# Substitutions in a minibinder against a Leptospira TIGR04388 family protein

The surface this binder covered on its target, a TIGR04388 family protein from Leptospira, was a patch of aromatic and aliphatic side chains on several helices, bordered by loops and lysines.

Target sequence: MISASGAKSELEKFANPKSVHYQGDVQNEQEAKDAAKNGWANALYECTKSIEPPSQSALAAKAAFLAAVGNNAMSIPIFQAACNAFATTLGNGMTGHVATPPPTPFLPSSSSQNYDSFLTQISQQLGDWFSTGLAAVPPSAPEPWA

Starting minibinder, 78 residues: MSKEAALEAFRERFDEKAEALFSHPDAINWDEIFAFIQLIDRRLREIKGEEGLSEEEFREALDYLDERFMERLRRARR

Here is the predicted structure of the unmutated complex.
Amino acid sequence: MISASGAKSELEKFANPKSVHYQGDVQNEQEAKDAAKNGWANALYECTKSIEPPSQSALAAKAAFLAAVGNNAMSIPIFQAACNAFATTLGNGMTGHVATPPPTPFLPSSSSQNYDSFLTQISQQLGDWFSTGLAAVPPSAPEPWA
Amino acid sequence: MSKEAALEAFRERFDEKAEALFSHPDAINWDEIFAFIQLIDRRLREIKGEEGLSEEEFREALDYLDERFMERLRRARR
Repeated sequence: MISASGAKSELEKFANPKSVHYQGDVQNEQEAKDAAKNGWANALYECTKSIEPPSQSALAAKAAFLAAVGNNAMSIPIFQAACNAFATTLGNGMTGHVATPPPTPFLPSSSSQNYDSFLTQISQQLGDWFSTGLAAVPPSAPEPWA
Repeated sequence: MSKEAALEAFRERFDEKAEALFSHPDAINWDEIFAFIQLIDRRLREIKGEEGLSEEEFREALDYLDERFMERLRRARR
């Protein structure tokens, strides 16, 4: 099952100092940037590690995310490319299925009034985005990722 | 006395850095804005130890940061 709550828990580890899950222990700006990049990759992984259909490539998808980011700042285009690399790799690991990753780039947005609601909203948007992926066992009709 | 001065200097540094990070919607970097939160938390924990902030004072300072962060994010995304 796609897990927005799993994504949120991972985001809180680096992005919410008020969370009991917060693990911020960075000493400088580069460490903080690296922690944010890894934290986003972990959020995608925890969101999808129990996805239906099961994927053999969830850890490889996390690595693909990090490779797509590389040493670049996570601008919107880089973030979207990294999310797409994750989803494509995840879908390729759905053994026995023909998978189509989400058709539109992930674009986080927020109308939230406070920070915790913001993280909840972003995590839900991520889960919803993954659920636009499709998988089929031909000749059957494709079904959404779940 | 120096507790209040340290917190005021901290908030001024916050606002200065945040202005650069949130200057344009297309220039927002999703690693950098969350790195900023981590660095600010680290700095605030240092001030807590150095100036003897209570848990309540520390929490109030974090709430200020959350409010300012959200204000800037909303402003940049308009």

All structures and binding effects described here were computed, not observed in experiments. Each mutant was built on and compared with the best design so far, called the reference.

## F34G

For predicted binding, F34G was a step backward from the starting design. The binder's Phe34, on helix 2, had nestled among target Phe14, Ala15, Trp40, Tyr115 and Phe118, whereas glycine only grazed target Phe14 and Ala36. Removing the ring probably left a hydrophobic pocket empty, and glycine also tends to destabilize helices.

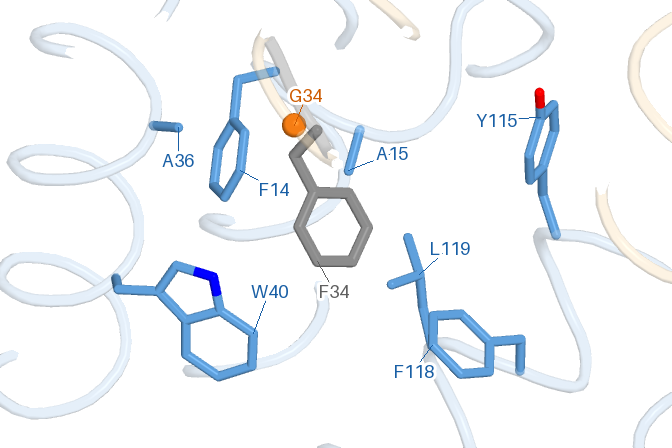
F34G, with the old side chain in gray, the new residue in orange, and target residues including Phe14, Trp40 and Phe118 in blue. These views use one predicted model apiece and draw its polar contacts as dashes; some don't hold up in repeat predictions, and the text doesn't count them.

## L65M

The L65M mutant's modelled affinity was higher than the reference's. Leu65, on binder helix 3, had no steady target contact, and methionine only brushed target Tyr115. Nearby packing shifted: binder Ile37 gained target Ala15, and binder Asp66 gained target Lys18 and Asn114, although binder Trp30 and Phe34 each lost some packing. The benefit may have been indirect, as the contacts offered no clear explanation. This mutant became the reference.

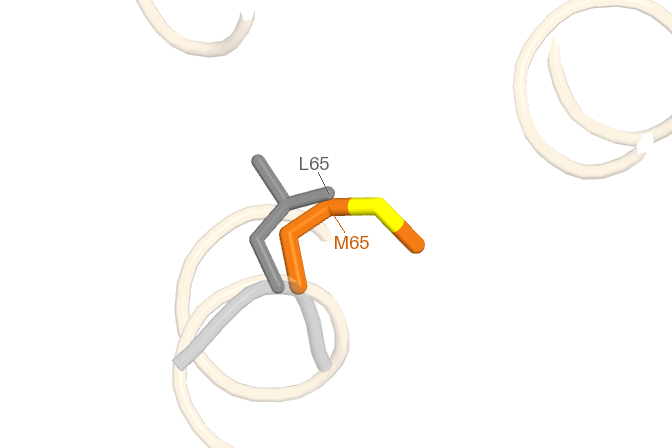
L65M, with no target residue close enough to be drawn.

## M70H

Predicted binding after M70H was weaker. Met70, on binder helix 3, had lain along target Ser112, Gln113, Asn114, Tyr115 and Phe118. Histidine kept all but Ser112 and added a hydrogen bond to the backbone of target Asn114. That bond apparently did not repay the loss of a flexible, nonpolar chain beside the aromatic rings.

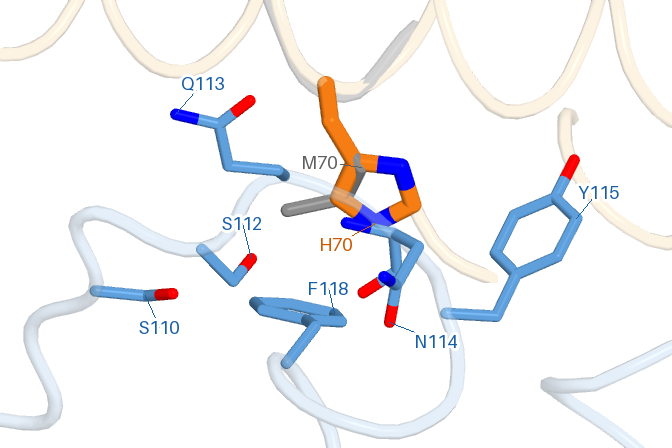
M70H beside target Ser112, Gln113, Asn114, Tyr115 and Phe118.

## N29S

With N29S, computed binding worsened. The binder's loop residue Asn29 had rested against target Ala73, while serine made only glancing contact with target Ala73, Met74 and Ser75. Serine was perhaps too short to hold the two loops snugly together.

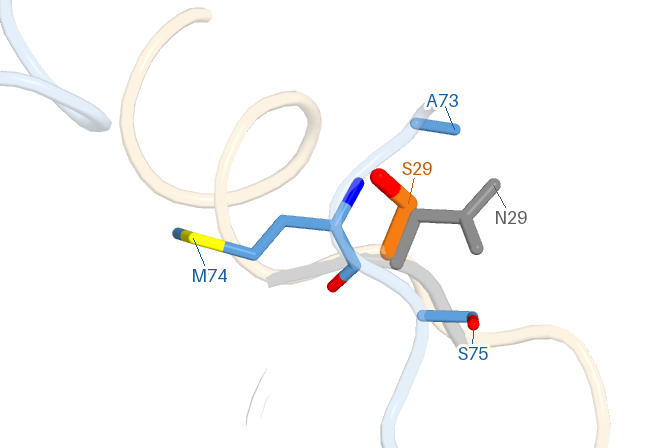
N29S beside target Ala73, Met74 and Ser75.

## D41G

Once D41G was introduced, the predicted interaction weakened sharply. Asp41, on binder helix 2, had packed against target Pro17 and Tyr22, and glycine scarcely reached Pro17. A new hydrogen bond from binder Arg45 to that proline's backbone did not compensate. Lost packing and a more flexible helix were both plausible causes.

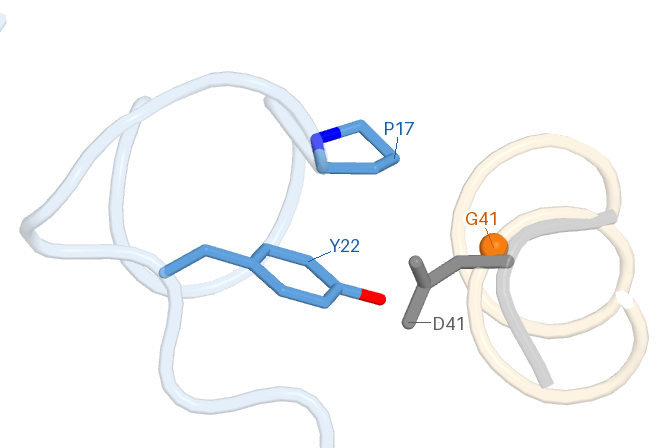
D41G beside target Pro17 and Tyr22.

## F34G on the L65M background

Following F34G, the binder carrying Met65 was predicted to bind more weakly. Packing against target Phe14, Ala15, Trp40 and Phe118 gave way to faint contact with target Phe14 and Ala36. The pocket seemed to need filling whichever residue occupied binder position 65.

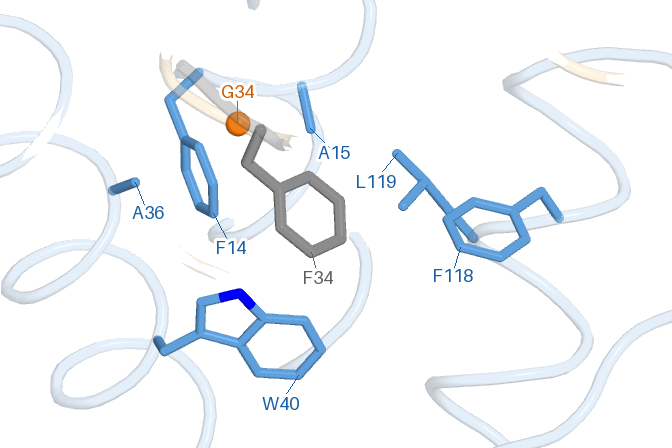
F34G beside target Phe14, Ala15, Ala36, Trp40 and Phe118.

## Q38R

In terms of modelled binding, Q38R was a large step backward. Gln38, on binder helix 2, had fitted against target Phe14, Val26 and Ala32 and hydrogen-bonded to the Ala32 backbone. Arginine kept that packing but bonded to the backbone of target Gln23 instead, and binder Arg42 lost its bond to the backbone of target Val26. The longer, charged side chain probably disrupted a closely fitted polar arrangement.

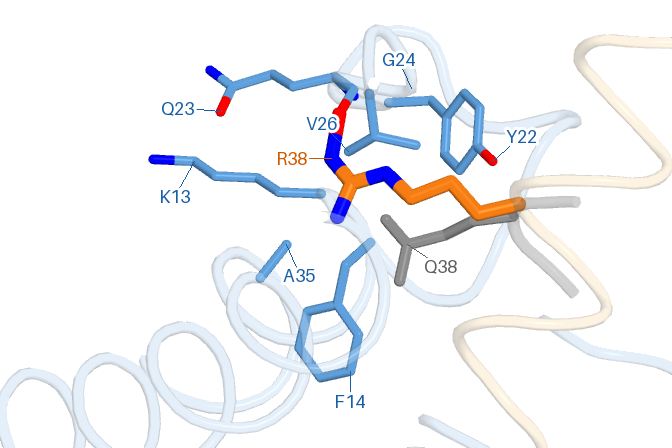
Q38R beside target Phe14, Gln23, Gly24 and Val26.

## Q38F

The Q38F mutant's expected affinity was far lower than the reference's. Phenylalanine touched more of the target, adding Tyr22, Gln23, Gly24 and Ala35, but could not hydrogen-bond to target Ala32. Both replacements for binder Gln38 were bulkier and lost this bond, suggesting that fit and a well-placed donor mattered more than extra contact.

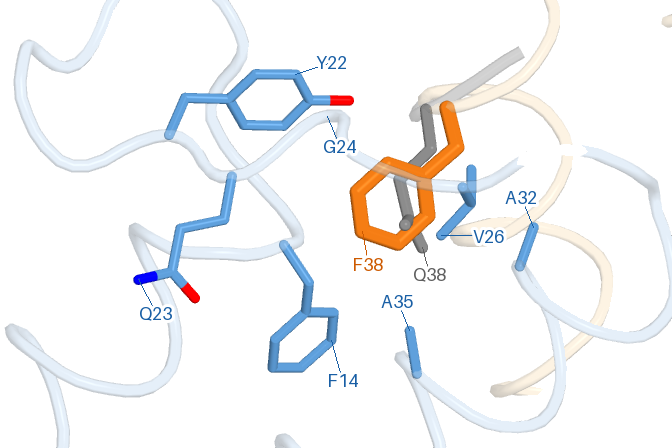
Q38F beside target Phe14, Tyr22, Val26 and Ala32.

## R77G

Computed binding after R77G was about the same. Arg77, near the binder's C-terminus, had hydrogen-bonded to the backbone of target Pro108, and glycine made no lasting contact. Meanwhile, binder Trp30 gained contacts with target Trp40 and Phe79. Either the peripheral bond was worth little or those gains offset it. The substitution was not kept.

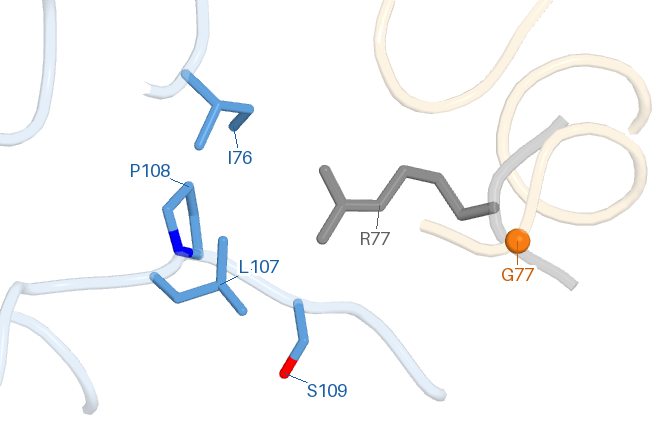
R77G beside target Ile76, Leu107, Pro108 and Ser109.

## A35Y

With A35Y, predicted binding worsened greatly. Ala35, on binder helix 2, had sat against target Ala32 and Lys33. The mutant could not be placed reliably on the target, so its contacts were unknown. Most likely, the helices approached too closely here to admit a tyrosine ring.

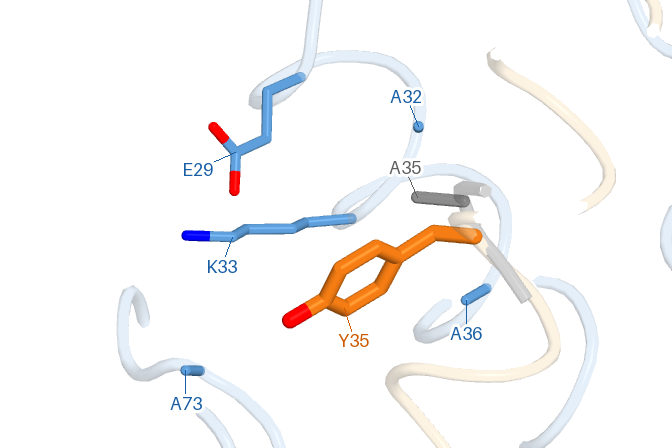
A35Y with target Glu29, Ala32, Lys33, Ala36 and Ala73.

## W30L

Once W30L was introduced, the modelled interaction stayed about as strong. The binder's loop residue Trp30 had packed against target Trp40, Ile76, Pro108 and Phe118. Leucine contacted target Ile76 and Phe79 and preserved the backbone-to-backbone hydrogen bond with target Met74. That bond plus a smaller hydrophobic side chain apparently sufficed.

Binder Ile37 and Leu62 also lost contact with target Ala15 and Pro17, respectively, so the same losses in several weaker mutants were probably not decisive. The reference kept Trp30.

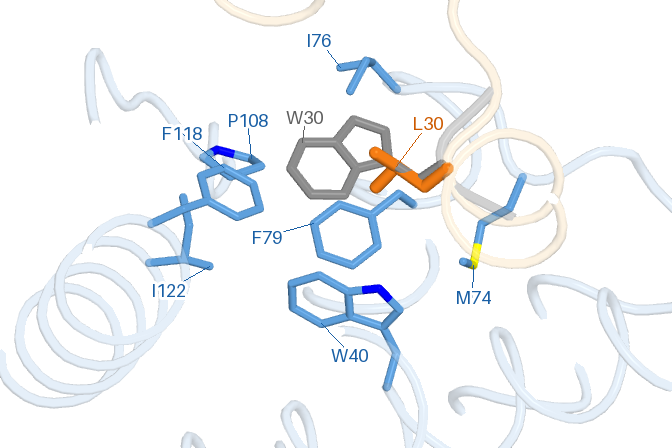
W30L beside target Trp40, Met74, Ile76, Phe79 and Phe118.

## D66N

Following D66N, the binder was predicted to bind much more weakly. Asp66, on binder helix 3, had formed a salt bridge with target Lys18 and packed against it and target Asn114 and Tyr115. Asparagine retained packing and a hydrogen bond with Tyr115 alone. Since the two side chains are similar in size, the missing negative charge was the likeliest cause.

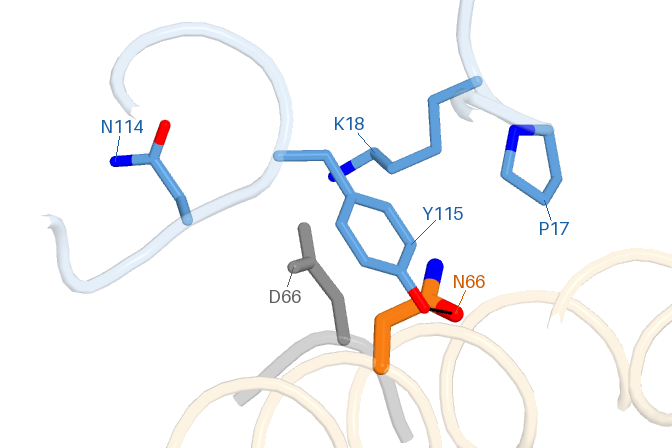
D66N beside target Pro17, Lys18, Asn114 and Tyr115.

## F69S

For computed binding, F69S was a setback. Phe69, on binder helix 3, had leaned on target Tyr115, which serine hardly reached. A small polar group presumably left that ring less well covered, and contacts gained by binder Trp30 and Gln38 did not make up the difference.

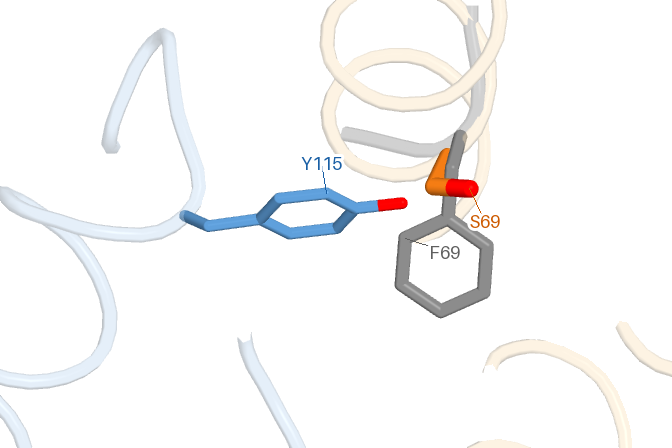
F69S beside target Tyr115.

## D31E

The D31E mutant's predicted affinity was far lower than the reference's. Asp31, at the start of binder helix 2, had packed against target Lys37, Ala73 and Met74, forming a salt bridge with the lysine. Glutamate kept a hydrogen bond to the Met74 backbone and reached target Lys33, but lost the salt bridge and the Ala73 contact. Binder Asn29 also lost target Ala73. With charge unchanged, the extra methylene probably spoiled the fit.

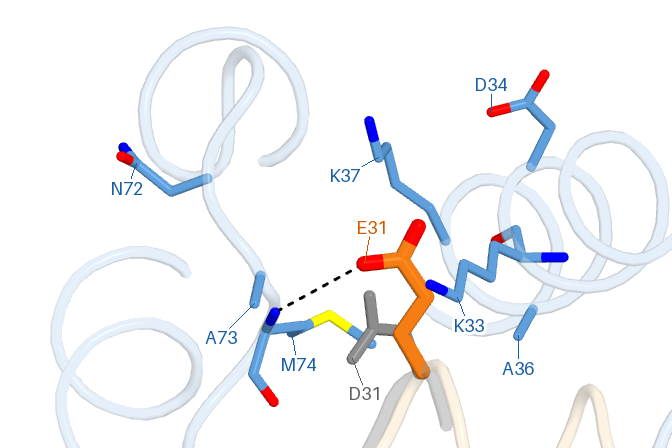
D31E beside target Lys33, Lys37, Ala73 and Met74.

## L73Y

Modelled binding after L73Y was stronger. Leu73, on binder helix 3, had contacted only target Phe118. Tyrosine kept that contact, packed against target Ser110 and hydrogen-bonded to its backbone. It plausibly suited this boundary by offering a ring to the hydrophobic patch and a hydroxyl to the loop.

Elsewhere, binder Asn29 and Trp30 gained packing against target Met74, while binder Asp66 lost some contacts but kept its salt bridge. L73Y joined L65M in the reference.

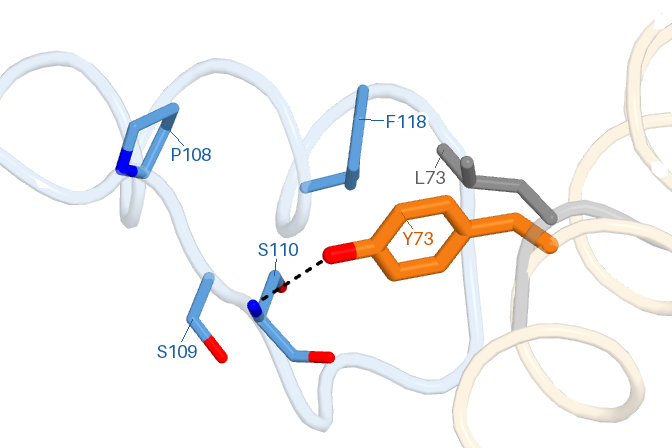
L73Y beside target Pro108, Ser109, Ser110 and Phe118.

## R77M

With R77M, predicted binding held roughly steady. In this reference, binder Arg77 only skimmed target Ser109 and Ser110, and methionine only skimmed Ser109. As with glycine, the result suggested that this position contributed little. The reference kept arginine.

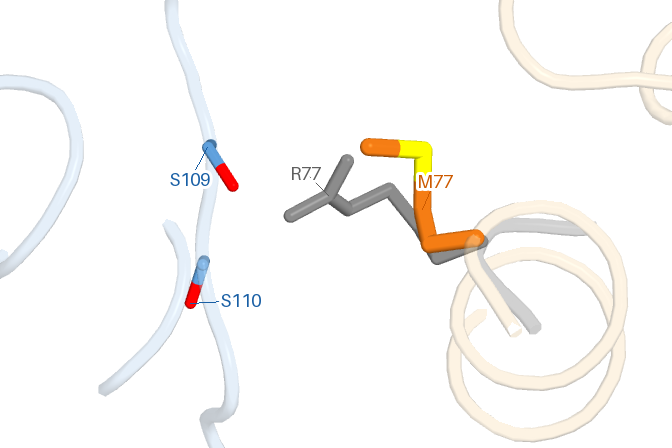
R77M beside target Ser109 and Ser110.

## The resulting design: L65M/L73Y

The best design overall was L65M/L73Y, which had a confidently modelled interface and was predicted to bind better than the start.

Final sequence: MSKEAALEAFRERFDEKAEALFSHPDAINWDEIFAFIQLIDRRLREIKGEEGLSEEEFREALDYMDERFMERYRRARR

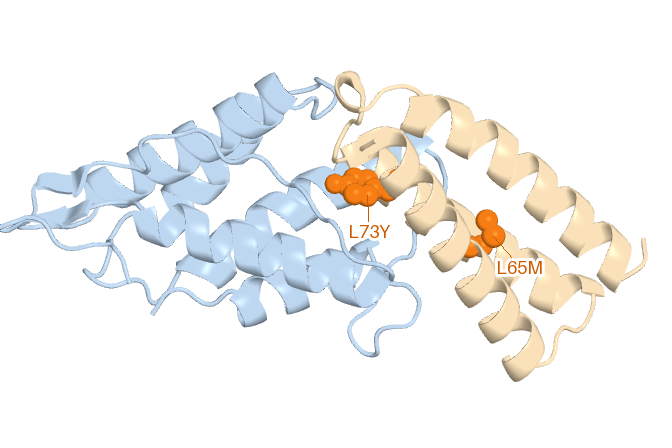
The whole L65M/L73Y complex, with the target in pale blue, the binder in pale orange and the substituted side chains as orange spheres.

## What this target wants from a binder

On binder helix 2, the predictions favored a short acidic residue at 31, a large hydrophobic ring at 34, a small side chain at 35, glutamine's hydrogen-bonding amide at 38, and aspartate over glycine at 41. In the preceding loop, they preferred asparagine to serine at 29 and accepted tryptophan or leucine at 30.

On binder helix 3, they favored a negative charge at 66 facing target Lys18, methionine at 65 and 70, phenylalanine at 69 against target Tyr115, and tyrosine at 73 spanning target Phe118 and Ser110. Position 77 tolerated both replacements tried.

The predictions argued most strongly against adding bulk at binder positions 35 and 38, lengthening the acid at 31, neutralizing 66 or placing glycine at 41. Stripping the rings from 34 or 69 was also disfavored.